Reshaping an antibody Fv against YgaB

The surface that this antibody Fv covered on the Bacillus protein YgaB was helical. It mixed nonpolar leucine and isoleucine side chains with a tyrosine, glutamines, and both acidic and basic residues. Every structure and binding outcome described here was computed, and none was measured in an experiment.

Target sequence: MPEFENLVQGQMEIMDKLLYLQAEIERCQKIEKELAALEKKAQLLSIREDISQKRKDLAQIQDLFQKQTEQVIQAYQRIEA

Starting Fv: VH: QVQLQESGPGLVKPSETLSLTCTVSGFSYRYYDDHWVRQAPGKGLEWLGVISPRRRIYYNTPFTSRLTISVDTSKNQFSLKLSSVTAADTAVYYCARSFLYEFGHWGQGTLVTVSS VL: EIVLTQSPDFQSVTPKEKVTITCRASQSYVLPVHWYQQKPDQSPKLLIKHTDELESGIPSRFSGSGSGTDFTLTINSLEAEDAATYYCQQSDFSYTTFGQGTKLEIK

Predicted structure:
């Protein structure tokens, strides 16, 4: 595949991971809210640790997405030049 | 926290099928990708293929006709089948897991010898 | 279809010296490179991800840099435990390739 088209496809794959992980965090936050309302301390601690790890993973995805967006823009500018 | 372990026969006869399983312990995330990589004795690393959580499978081109990668999410396992093996397929086989293309977790590796 | 070529294939190095290993991609796909250390009879270990990001738990004497087709791994003050084979790696969504490896030995 041409360089630009490969970069775009790679960006779409990263976006897919980002959207999936965002949805998972939202689902876990709903569970966290229910556990807090039921005062289930041990389960609440466990879900909060899971959310914390997923947020770290999301931050990494977001950072890579931003860096690769810059590369896609540079590749597009080379085509226009 | 995440650990991968290869299992399967260490000796396979020529022309038969090499079959390995990787068991992932710890927690299962559906946004990681799982890979097979091999290393012939005294040689470098050779990537075989990847399976993503959404069932996208890509194989290294020389292996597309002989290689099958599959996953069993209920057992946290993914598997390798390589058909029609020869002595050239003798190698240490690794399973590995990537997050954003970097291979952060590797199994210990298992030597598979192809010999009659 | 990218070929990663490392230089040198082999280097004998004195402790506390600076070591530089290069990785050249046959074509520029504007993709990062990842670096691994492998000691005899061990699995590879991730050192540097995304060209220049140090993996957690890896000593700060390791660093990475590069862009386009030319990437480097630097060990700023070599220690005896750094004797190993080093690999670069590049991937996109559909393929992964490794360099042929660079073996470092201690004099």
């Amino acid at each position: 595949m041409p360089e630009f088209e490969n970069l775009v496809q790679g960006q779409m794959e990263i976006m897919d991971k980002l959207l999936y992980l965002q949805a998972e965090i939202e689902r876990c936050q709903k569970i966290e809210k229910e556990l807090a309302a039921l005062e289930k301390k041990a389960q609440l601690l466990s879900i909060r640790e899971d959310i914390s790890q997923k947020r770290k993973d999301l931050a990494q995805i977001q950072d890579l997405f931003q860096k690769q967006t810059e590369q896609v823009i540079q590749a597009y500018q080379r085509i226009e030049a | 926290q995440v650990q991968l372990q290869e299992s399967g026969p260490g000796l396979v006869k020529p022309s038969e099928t090499l079959s390995l399983t990787c068991t992932v312990s710890g927690f299962s995330y559906r946004y990681y990708d799982d890979h097979w990589v091999r290393q012939a004795p005294g040689k470098g690393l050779e990537w075989l293929g990847v399976i993503s959580p959404r069932r996208r499978i890509y194989y290294n081109t020389p292996f597309t006709s002989r290689l099958t990668i599959s996953v069993d999410t209920s057992k946290n396992q993914f598997s390798l089948k390589l058909s029609s093996v020869t002595a050239a397929d003798t190698a240490v086989y690794y399973c590995a897991r990537s997050f954003l293309y970097e291979f952060g977790h590797w199994g210990q590796g298992t030597l598979v010898t192809v010999s009659s | 279809e990218i070929v990663l070529t490392q230089s040198p294939d082999f280097q004998s190095v004195t402790p506390k010296e600076k070591v530089t290993i290069t990785c050249r991609a046959s074509q520029s796909y504007v993709l990062p490179v990842h670096w691994y250390q492998q000691k005899p009879d061990q699995s590879p270990k991730l050192l540097i991800k995304h060209t220049d990001e140090l993996e957690s738990g890896i000593p700060s004497r390791f660093s990475g840099s590069g862009s386009g087709t030319d990437f480097t791994l630097t060990i700023n003050s070599l220690e005896a435990e750094d004797a190993a084979t080093y690999y670069c790696q590049q991937s996109d969504f559909s393929y992964t390739t490794f360099g042929q490896g660079t073996k470092l030995e201690i004099k």

Numbering runs sequentially along each chain. Binder residues always carry a VH or VL label, and unlabelled residues belong to YgaB. Each mutant was compared with its parent, the best design up to that point.

1. VL S28Y with VL P32N was predicted to weaken binding greatly. Neither original residue had a steady contact with YgaB, and the mutant could not be placed reliably, so contacts did not explain the loss. A change in the shape of CDR-L1 was one possibility.

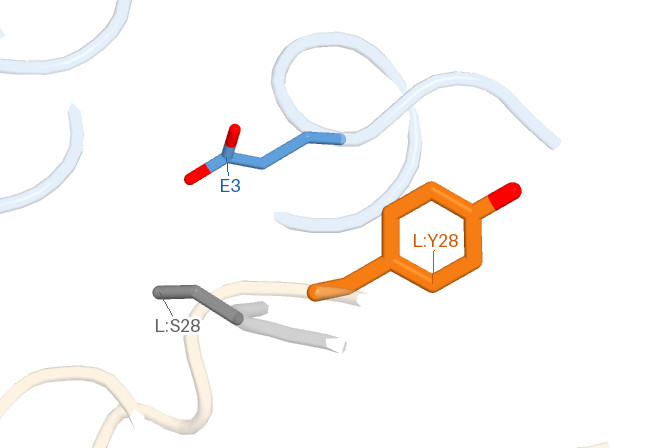
VL S28Y near Glu3, with the mutant overlaid on the parent's pose, the old side chain gray, the new one orange and the target blue. The close-ups each come from a single predicted structure, whose polar contacts are dashed; only those that persist from model to model count as bonds in the text.

2. VH P53L with VH R56N increased predicted affinity, and this mutant became the parent. Where proline had made no lasting contact, VH Leu53 lay against Asp16, Lys17 and Tyr20. VH Asn56 had a hydrogen bond to Glu13 in place of arginine's salt bridges to Glu13 and Asp16, and VH Tyr29 gained a hydrogen bond to Asp50. The added packing may have outweighed the lost charge pairs.

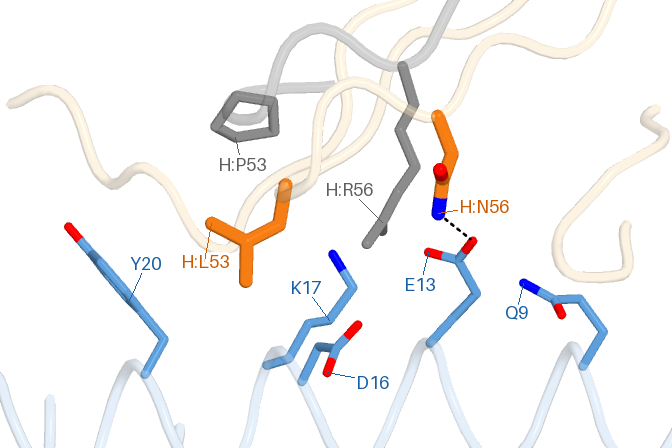
VH P53L and VH R56N with Glu13, Asp16, Lys17 and Tyr20.

3. The calculation favored VH L100I with VL D92S, and both were carried forward. VH Leu100 had touched Gln60, Ile61 and Leu64, whereas isoleucine, which branches closer to the backbone, met the nonpolar Ile14 and Leu64. VL His50 also reached Leu64. VL position 92 had no steady contact before or after, but a contribution from it could not be excluded.

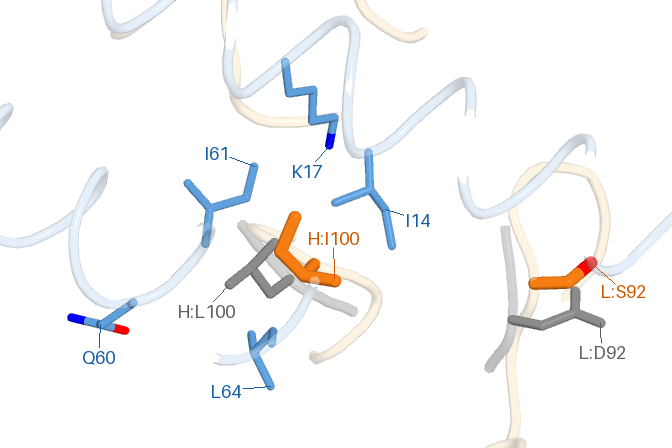
VH L100I and VL D92S with Ile14, Gln60, Ile61 and Leu64.

4. Predicted affinity decreased with VH R54G and VH Y101A. Glycine removed a salt bridge to Asp16, and alanine gave up the tyrosine's light contact with Gly10, Glu13 and Ile14. The pose shifted, and VH Leu53 also lost touch with Asp16.

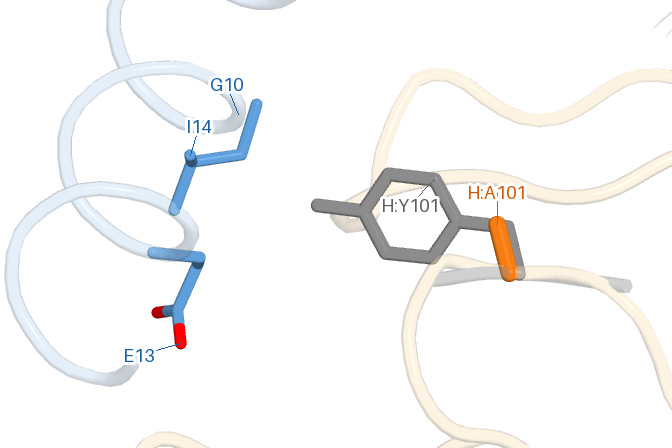
VH Y101A beside Gly10, Glu13 and Ile14.

5. VH R54E with VH Y101A was strongly disfavored by the calculation. The salt bridge again disappeared, and VH Glu54 only grazed Asp16 and Tyr20. This mutant differed from the previous one only at VH position 54, so glutamate suited that site even less than glycine, probably because it put a negative charge near Asp16.

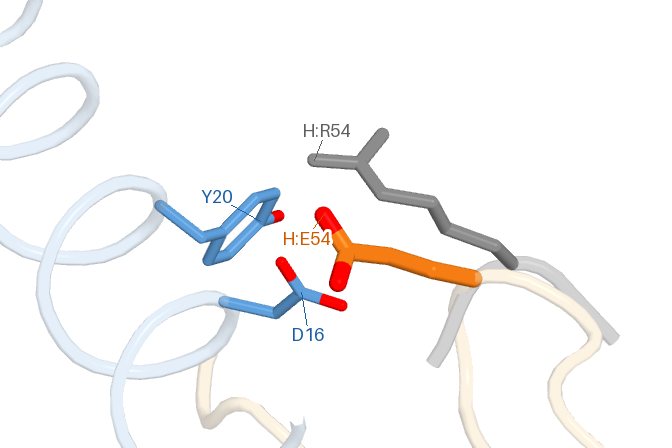
VH R54E beside Asp16 and Tyr20.

6. VH Y29N with VH D33R was predicted to bind far more weakly. VH Tyr29 had hydrogen-bonded to Asp50 and rested on Gln53 and Lys54, while the shorter asparagine only hydrogen-bonded to Lys54. The charge reversal at VH position 33 traded a salt bridge with Lys17 for one with Glu13. The new polar links apparently did not repay what was lost.

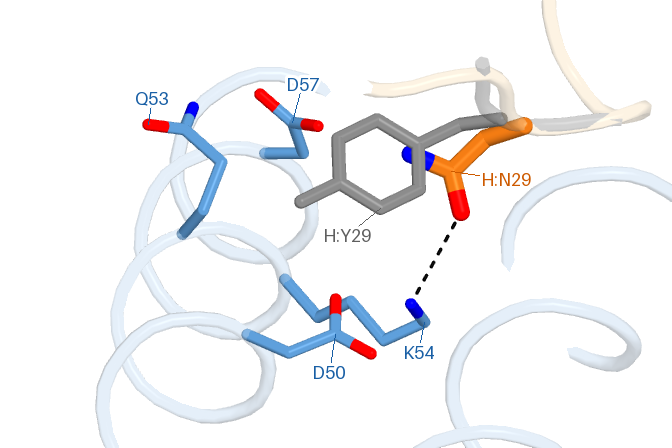
VH Y29N with Asp50, Gln53, Lys54 and Asp57.

7. Combining VH Y29D and VH R55G decreased predicted affinity. VH Asp29 formed a salt bridge with Lys54 but gave up the tyrosine's packing and its bond to Asp50. VH position 55 had no steady contact either way, making the missing tyrosine a plausible cause, though glycine may also have loosened CDR-H2.

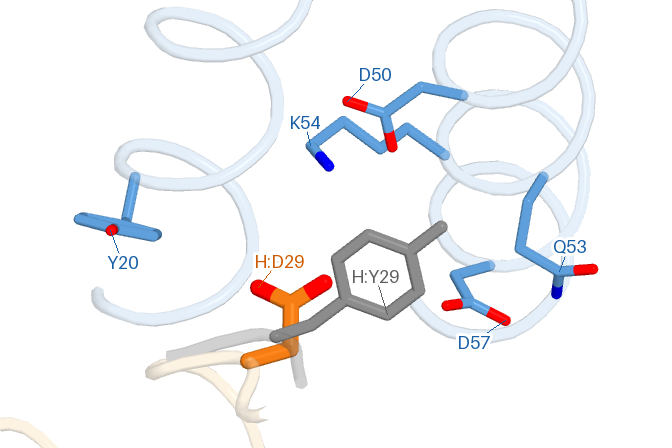
VH Y29D with Asp50, Gln53 and Lys54.

8. VH L53I with VL Y29F was predicted to weaken binding. Isoleucine kept none of leucine's contacts with Asp16, Lys17 and Tyr20, suggesting that shape mattered here as well as hydrophobicity. VL Tyr29 had rested against Glu3, whereas phenylalanine merely brushed Lys67.

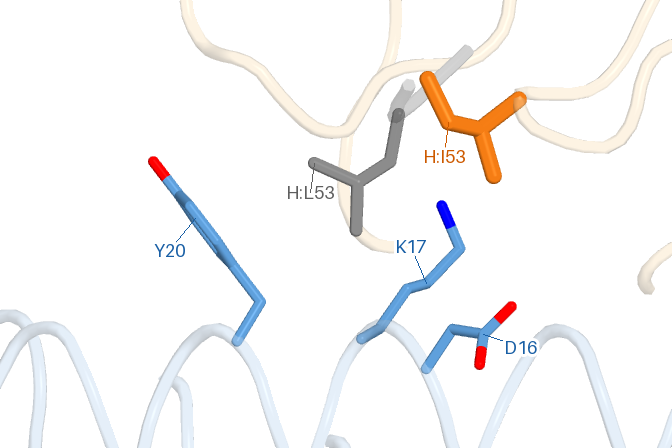
VH L53I beside Asp16, Lys17 and Tyr20.

9. A large decrease in predicted affinity followed VH Y29N with VL Y29V. VH Asn29 again offered only a hydrogen bond to Lys54, and the small VL Val29 lost the Glu3 contact. The Fv shifted, separating VL Val30 from Gln71 and VL His50 from Leu64. The tyrosines may have helped steady the edges of the interface.

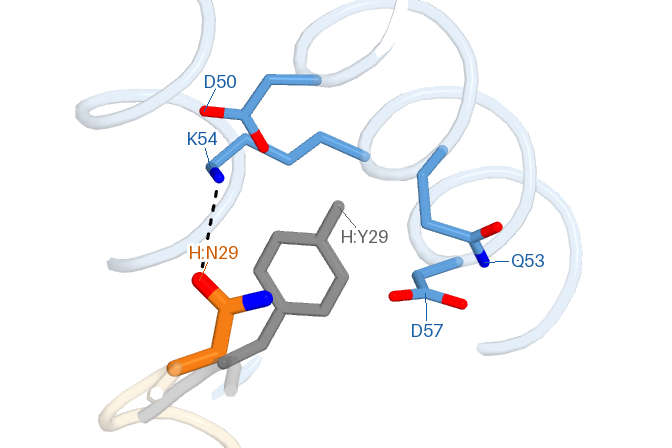
VH Y29N near Asp50, Gln53 and Lys54.

10. The calculation disfavored VH Y29F with VH I100M. VH Phe29 lay against Asp50 and Lys54 but had no hydroxyl to donate a hydrogen bond. VH Met100 kept Ile14 and Leu64 and added Ile61. Either the lost bond or the cost of ordering a flexible methionine could have cancelled that extra packing.

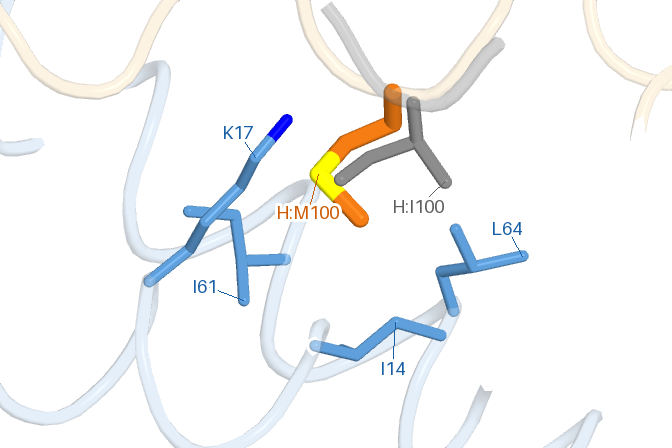
VH I100M among Ile14, Lys17, Ile61 and Leu64.

11. The mutant carrying VH I100W and VL Y29E was predicted to bind more weakly. Tryptophan reached Glu13 and Lys17 as well as Ile14 and Leu64, while VL Glu29 left Glu3 and just skimmed Gln71. The pose moved, perhaps to fit the bulky ring, and VL Phe93 came away from Gln9 and Glu13.

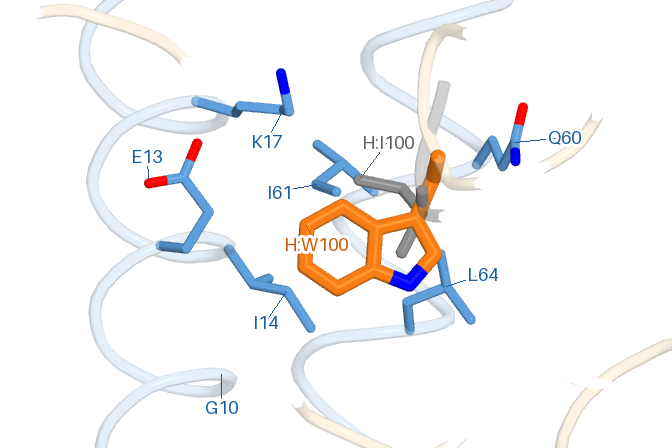
VH I100W among Glu13, Ile14, Lys17 and Leu64.

12. VH Y31K with VL Y29H left predicted affinity about the same, and the parent was kept. VH Tyr31 had hydrogen bonds with Lys17 and Asp57 and packing that included Tyr20, Leu21 and Lys54, of which lysine retained only Tyr20. VL His29 exchanged the Glu3 contact for packing and a hydrogen bond at Gln71. The Fv took a different pose, so this said little about the need for VH Tyr31 in the original one.

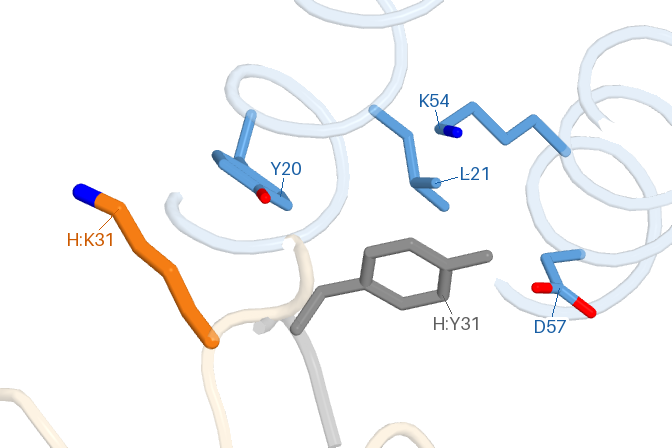
VH Y31K with Tyr20, Leu21, Lys54 and Asp57.

13. VH S52K with VH N56R was predicted to strengthen binding, giving a new parent. Lysine formed a salt bridge with Glu13 where serine had no steady contact. The restored VH Arg56 lay against Glu13, which asparagine had hardly reached, and paired with Asp16. Long, positive side chains seemed to complement this acidic patch, though their separate effects were not tested.

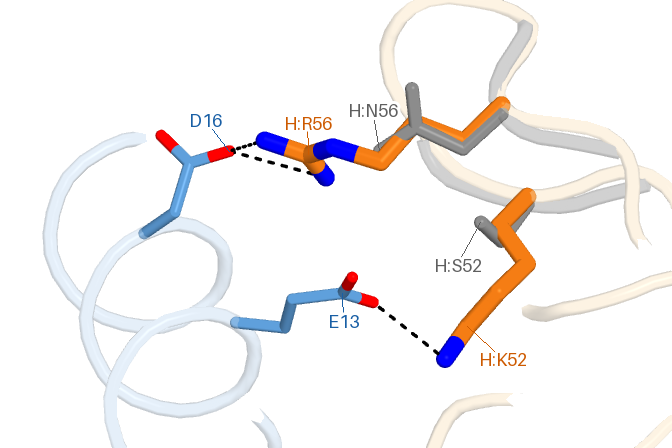
VH S52K and VH N56R with Glu13 and Asp16.

14. Predicted affinity decreased sharply with VH Y31K and VH K52E. VH Lys31 again touched only Tyr20, and VH Glu52 replaced the salt bridge to Glu13 with a close, probably repulsive, pairing of negative charges. As the pose shifted, hydrogen bonds from VH Tyr29 to Asp50 and from VH Tyr32 to Asp57 were lost.

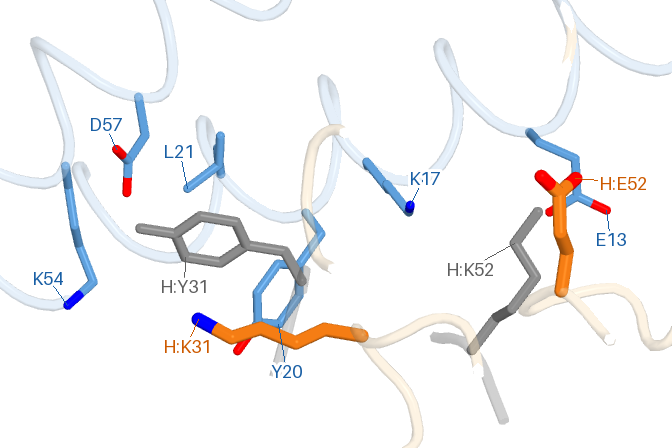
VH Y31K and VH K52E with Glu13, Lys17, Tyr20 and Asp57.

15. VH I100L with VL P32G made little difference to predicted binding and was not kept. Leucine held Ile61 and Leu64 but lost Ile14 and Lys17, all of which isoleucine touched in this parent. Glycine dropped a faint contact with Gln68. New contacts from VL Leu31 to Gln68 and Gln71 may have compensated.

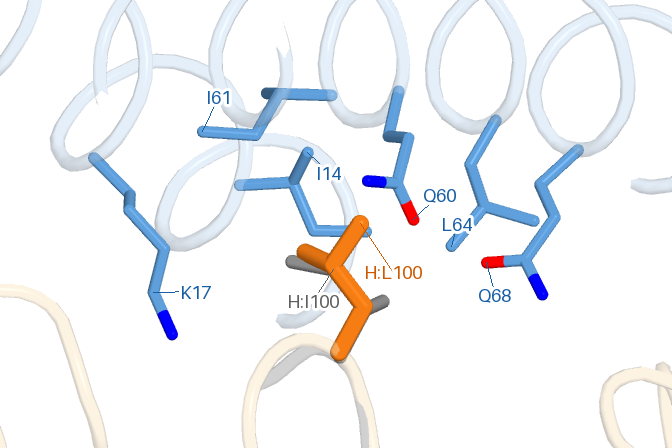
VH I100L among Ile14, Lys17, Ile61 and Leu64.

16. VH R54H with VL H50I was disfavored by the calculation. Histidine, shorter than arginine and usually neutral, reduced the Asp16 salt bridge to a hydrogen bond. VL Ile50 lost the contact with Leu64 despite being nonpolar. Either loss could have contributed.

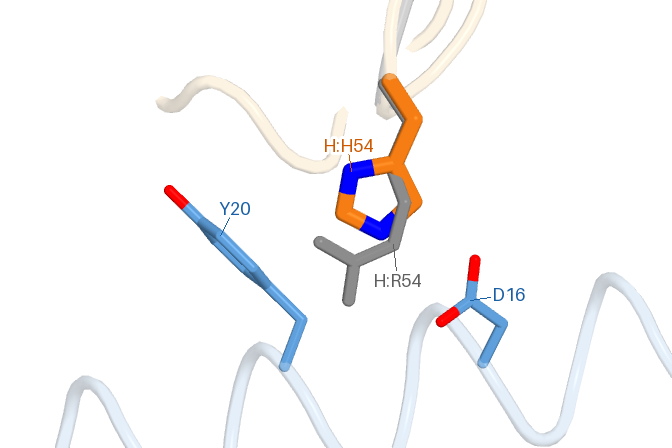
VH R54H beside Asp16 and Tyr20.

17. Together, VH F99Y and VL H50Y were predicted to weaken binding greatly. VH Phe99 had nestled against Asp57, Gln60 and Ile61 with a backbone hydrogen bond to Lys17, but tyrosine only grazed Lys17. VL Tyr50 met Gln60 instead of Leu64, and the shifted pose cost VH Tyr31 its bond to Lys17. There may have been too little room for one or both larger side chains.

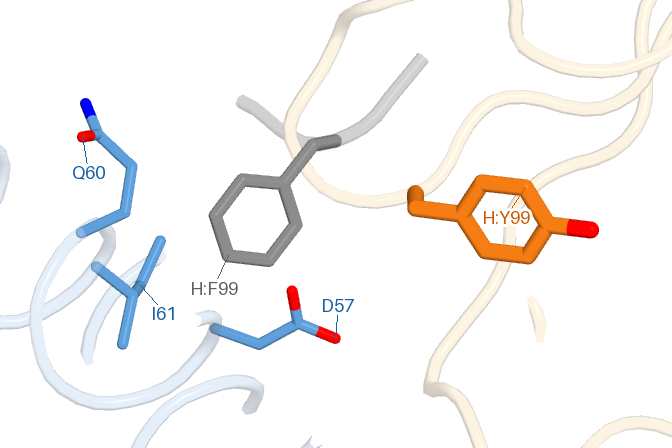
VH F99Y with Asp57, Gln60 and Ile61.

18. With VH D34L and VL F93G, predicted affinity was essentially unchanged, so the parent stayed. VH position 34 had no steady contact in either form. VL Phe93 had covered Asn6, Gln9, Gly10 and Glu13, while glycine scarcely met Asn6 and Gly10. The ring may have added little, or new packing by VH Tyr58 and VL Tyr29 may have offset its removal.

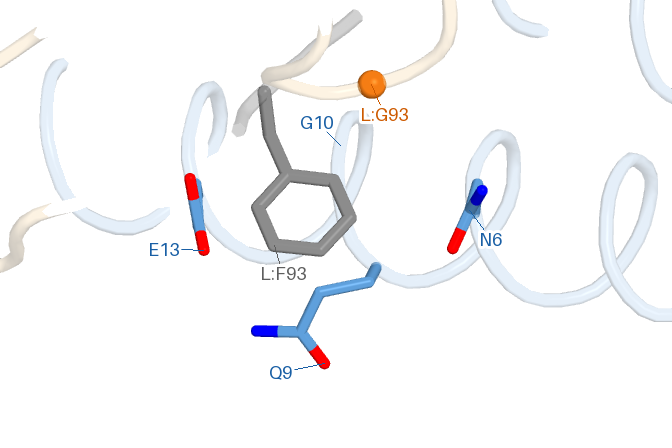
VL F93G with Asn6, Gln9, Gly10 and Glu13.

The best design was mutant 13, predicted to bind much more tightly than the starting Fv. It carried VH S52K, VH P53L, VH L100I and VL D92S, with VH Arg56 back in place.

Final Fv: VH: QVQLQESGPGLVKPSETLSLTCTVSGFSYRYYDDHWVRQAPGKGLEWLGVIKLRRRIYYNTPFTSRLTISVDTSKNQFSLKLSSVTAADTAVYYCARSFIYEFGHWGQGTLVTVSS VL: EIVLTQSPDFQSVTPKEKVTITCRASQSYVLPVHWYQQKPDQSPKLLIKHTDELESGIPSRFSGSGSGTDFTLTINSLEAEDAATYYCQQSSFSYTTFGQGTKLEIK

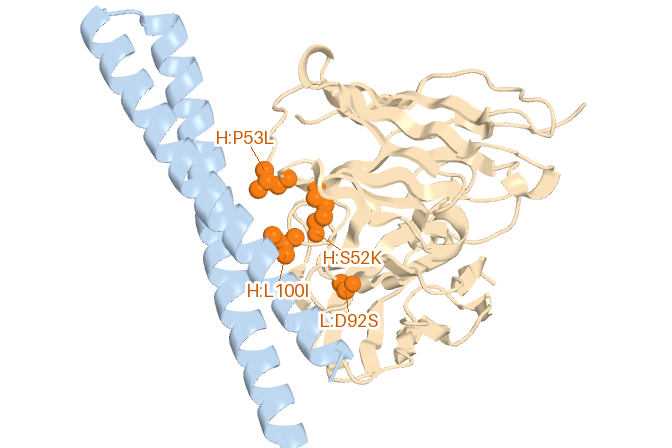
The final complex, with YgaB pale blue, the Fv pale orange and side chains that differ from the start as orange spheres.

For a binder to this surface, the predictions favored positive side chains at VH positions 52, 54 and 56, facing Glu13 and Asp16, and a leucine at VH position 53 against Lys17 and Tyr20. They favored keeping VH Tyr29 to combine packing with a hydrogen bond to Asp50. In the preferred pose, VH Tyr31 and VH Tyr32 bonded to Asp57, VH Asp33 paired with Lys17, and VH Phe99 with isoleucine or leucine at VH position 100 covered the nonpolar patch of Ile14, Ile61 and Leu64.

Because substitutions came in pairs, most single-site lessons remained inferences. The calculation disfavored mutants that put acids opposite Glu13 or Asp16, replaced VH Tyr29 or VH Arg54, or enlarged the side chains at VH positions 99 and 100.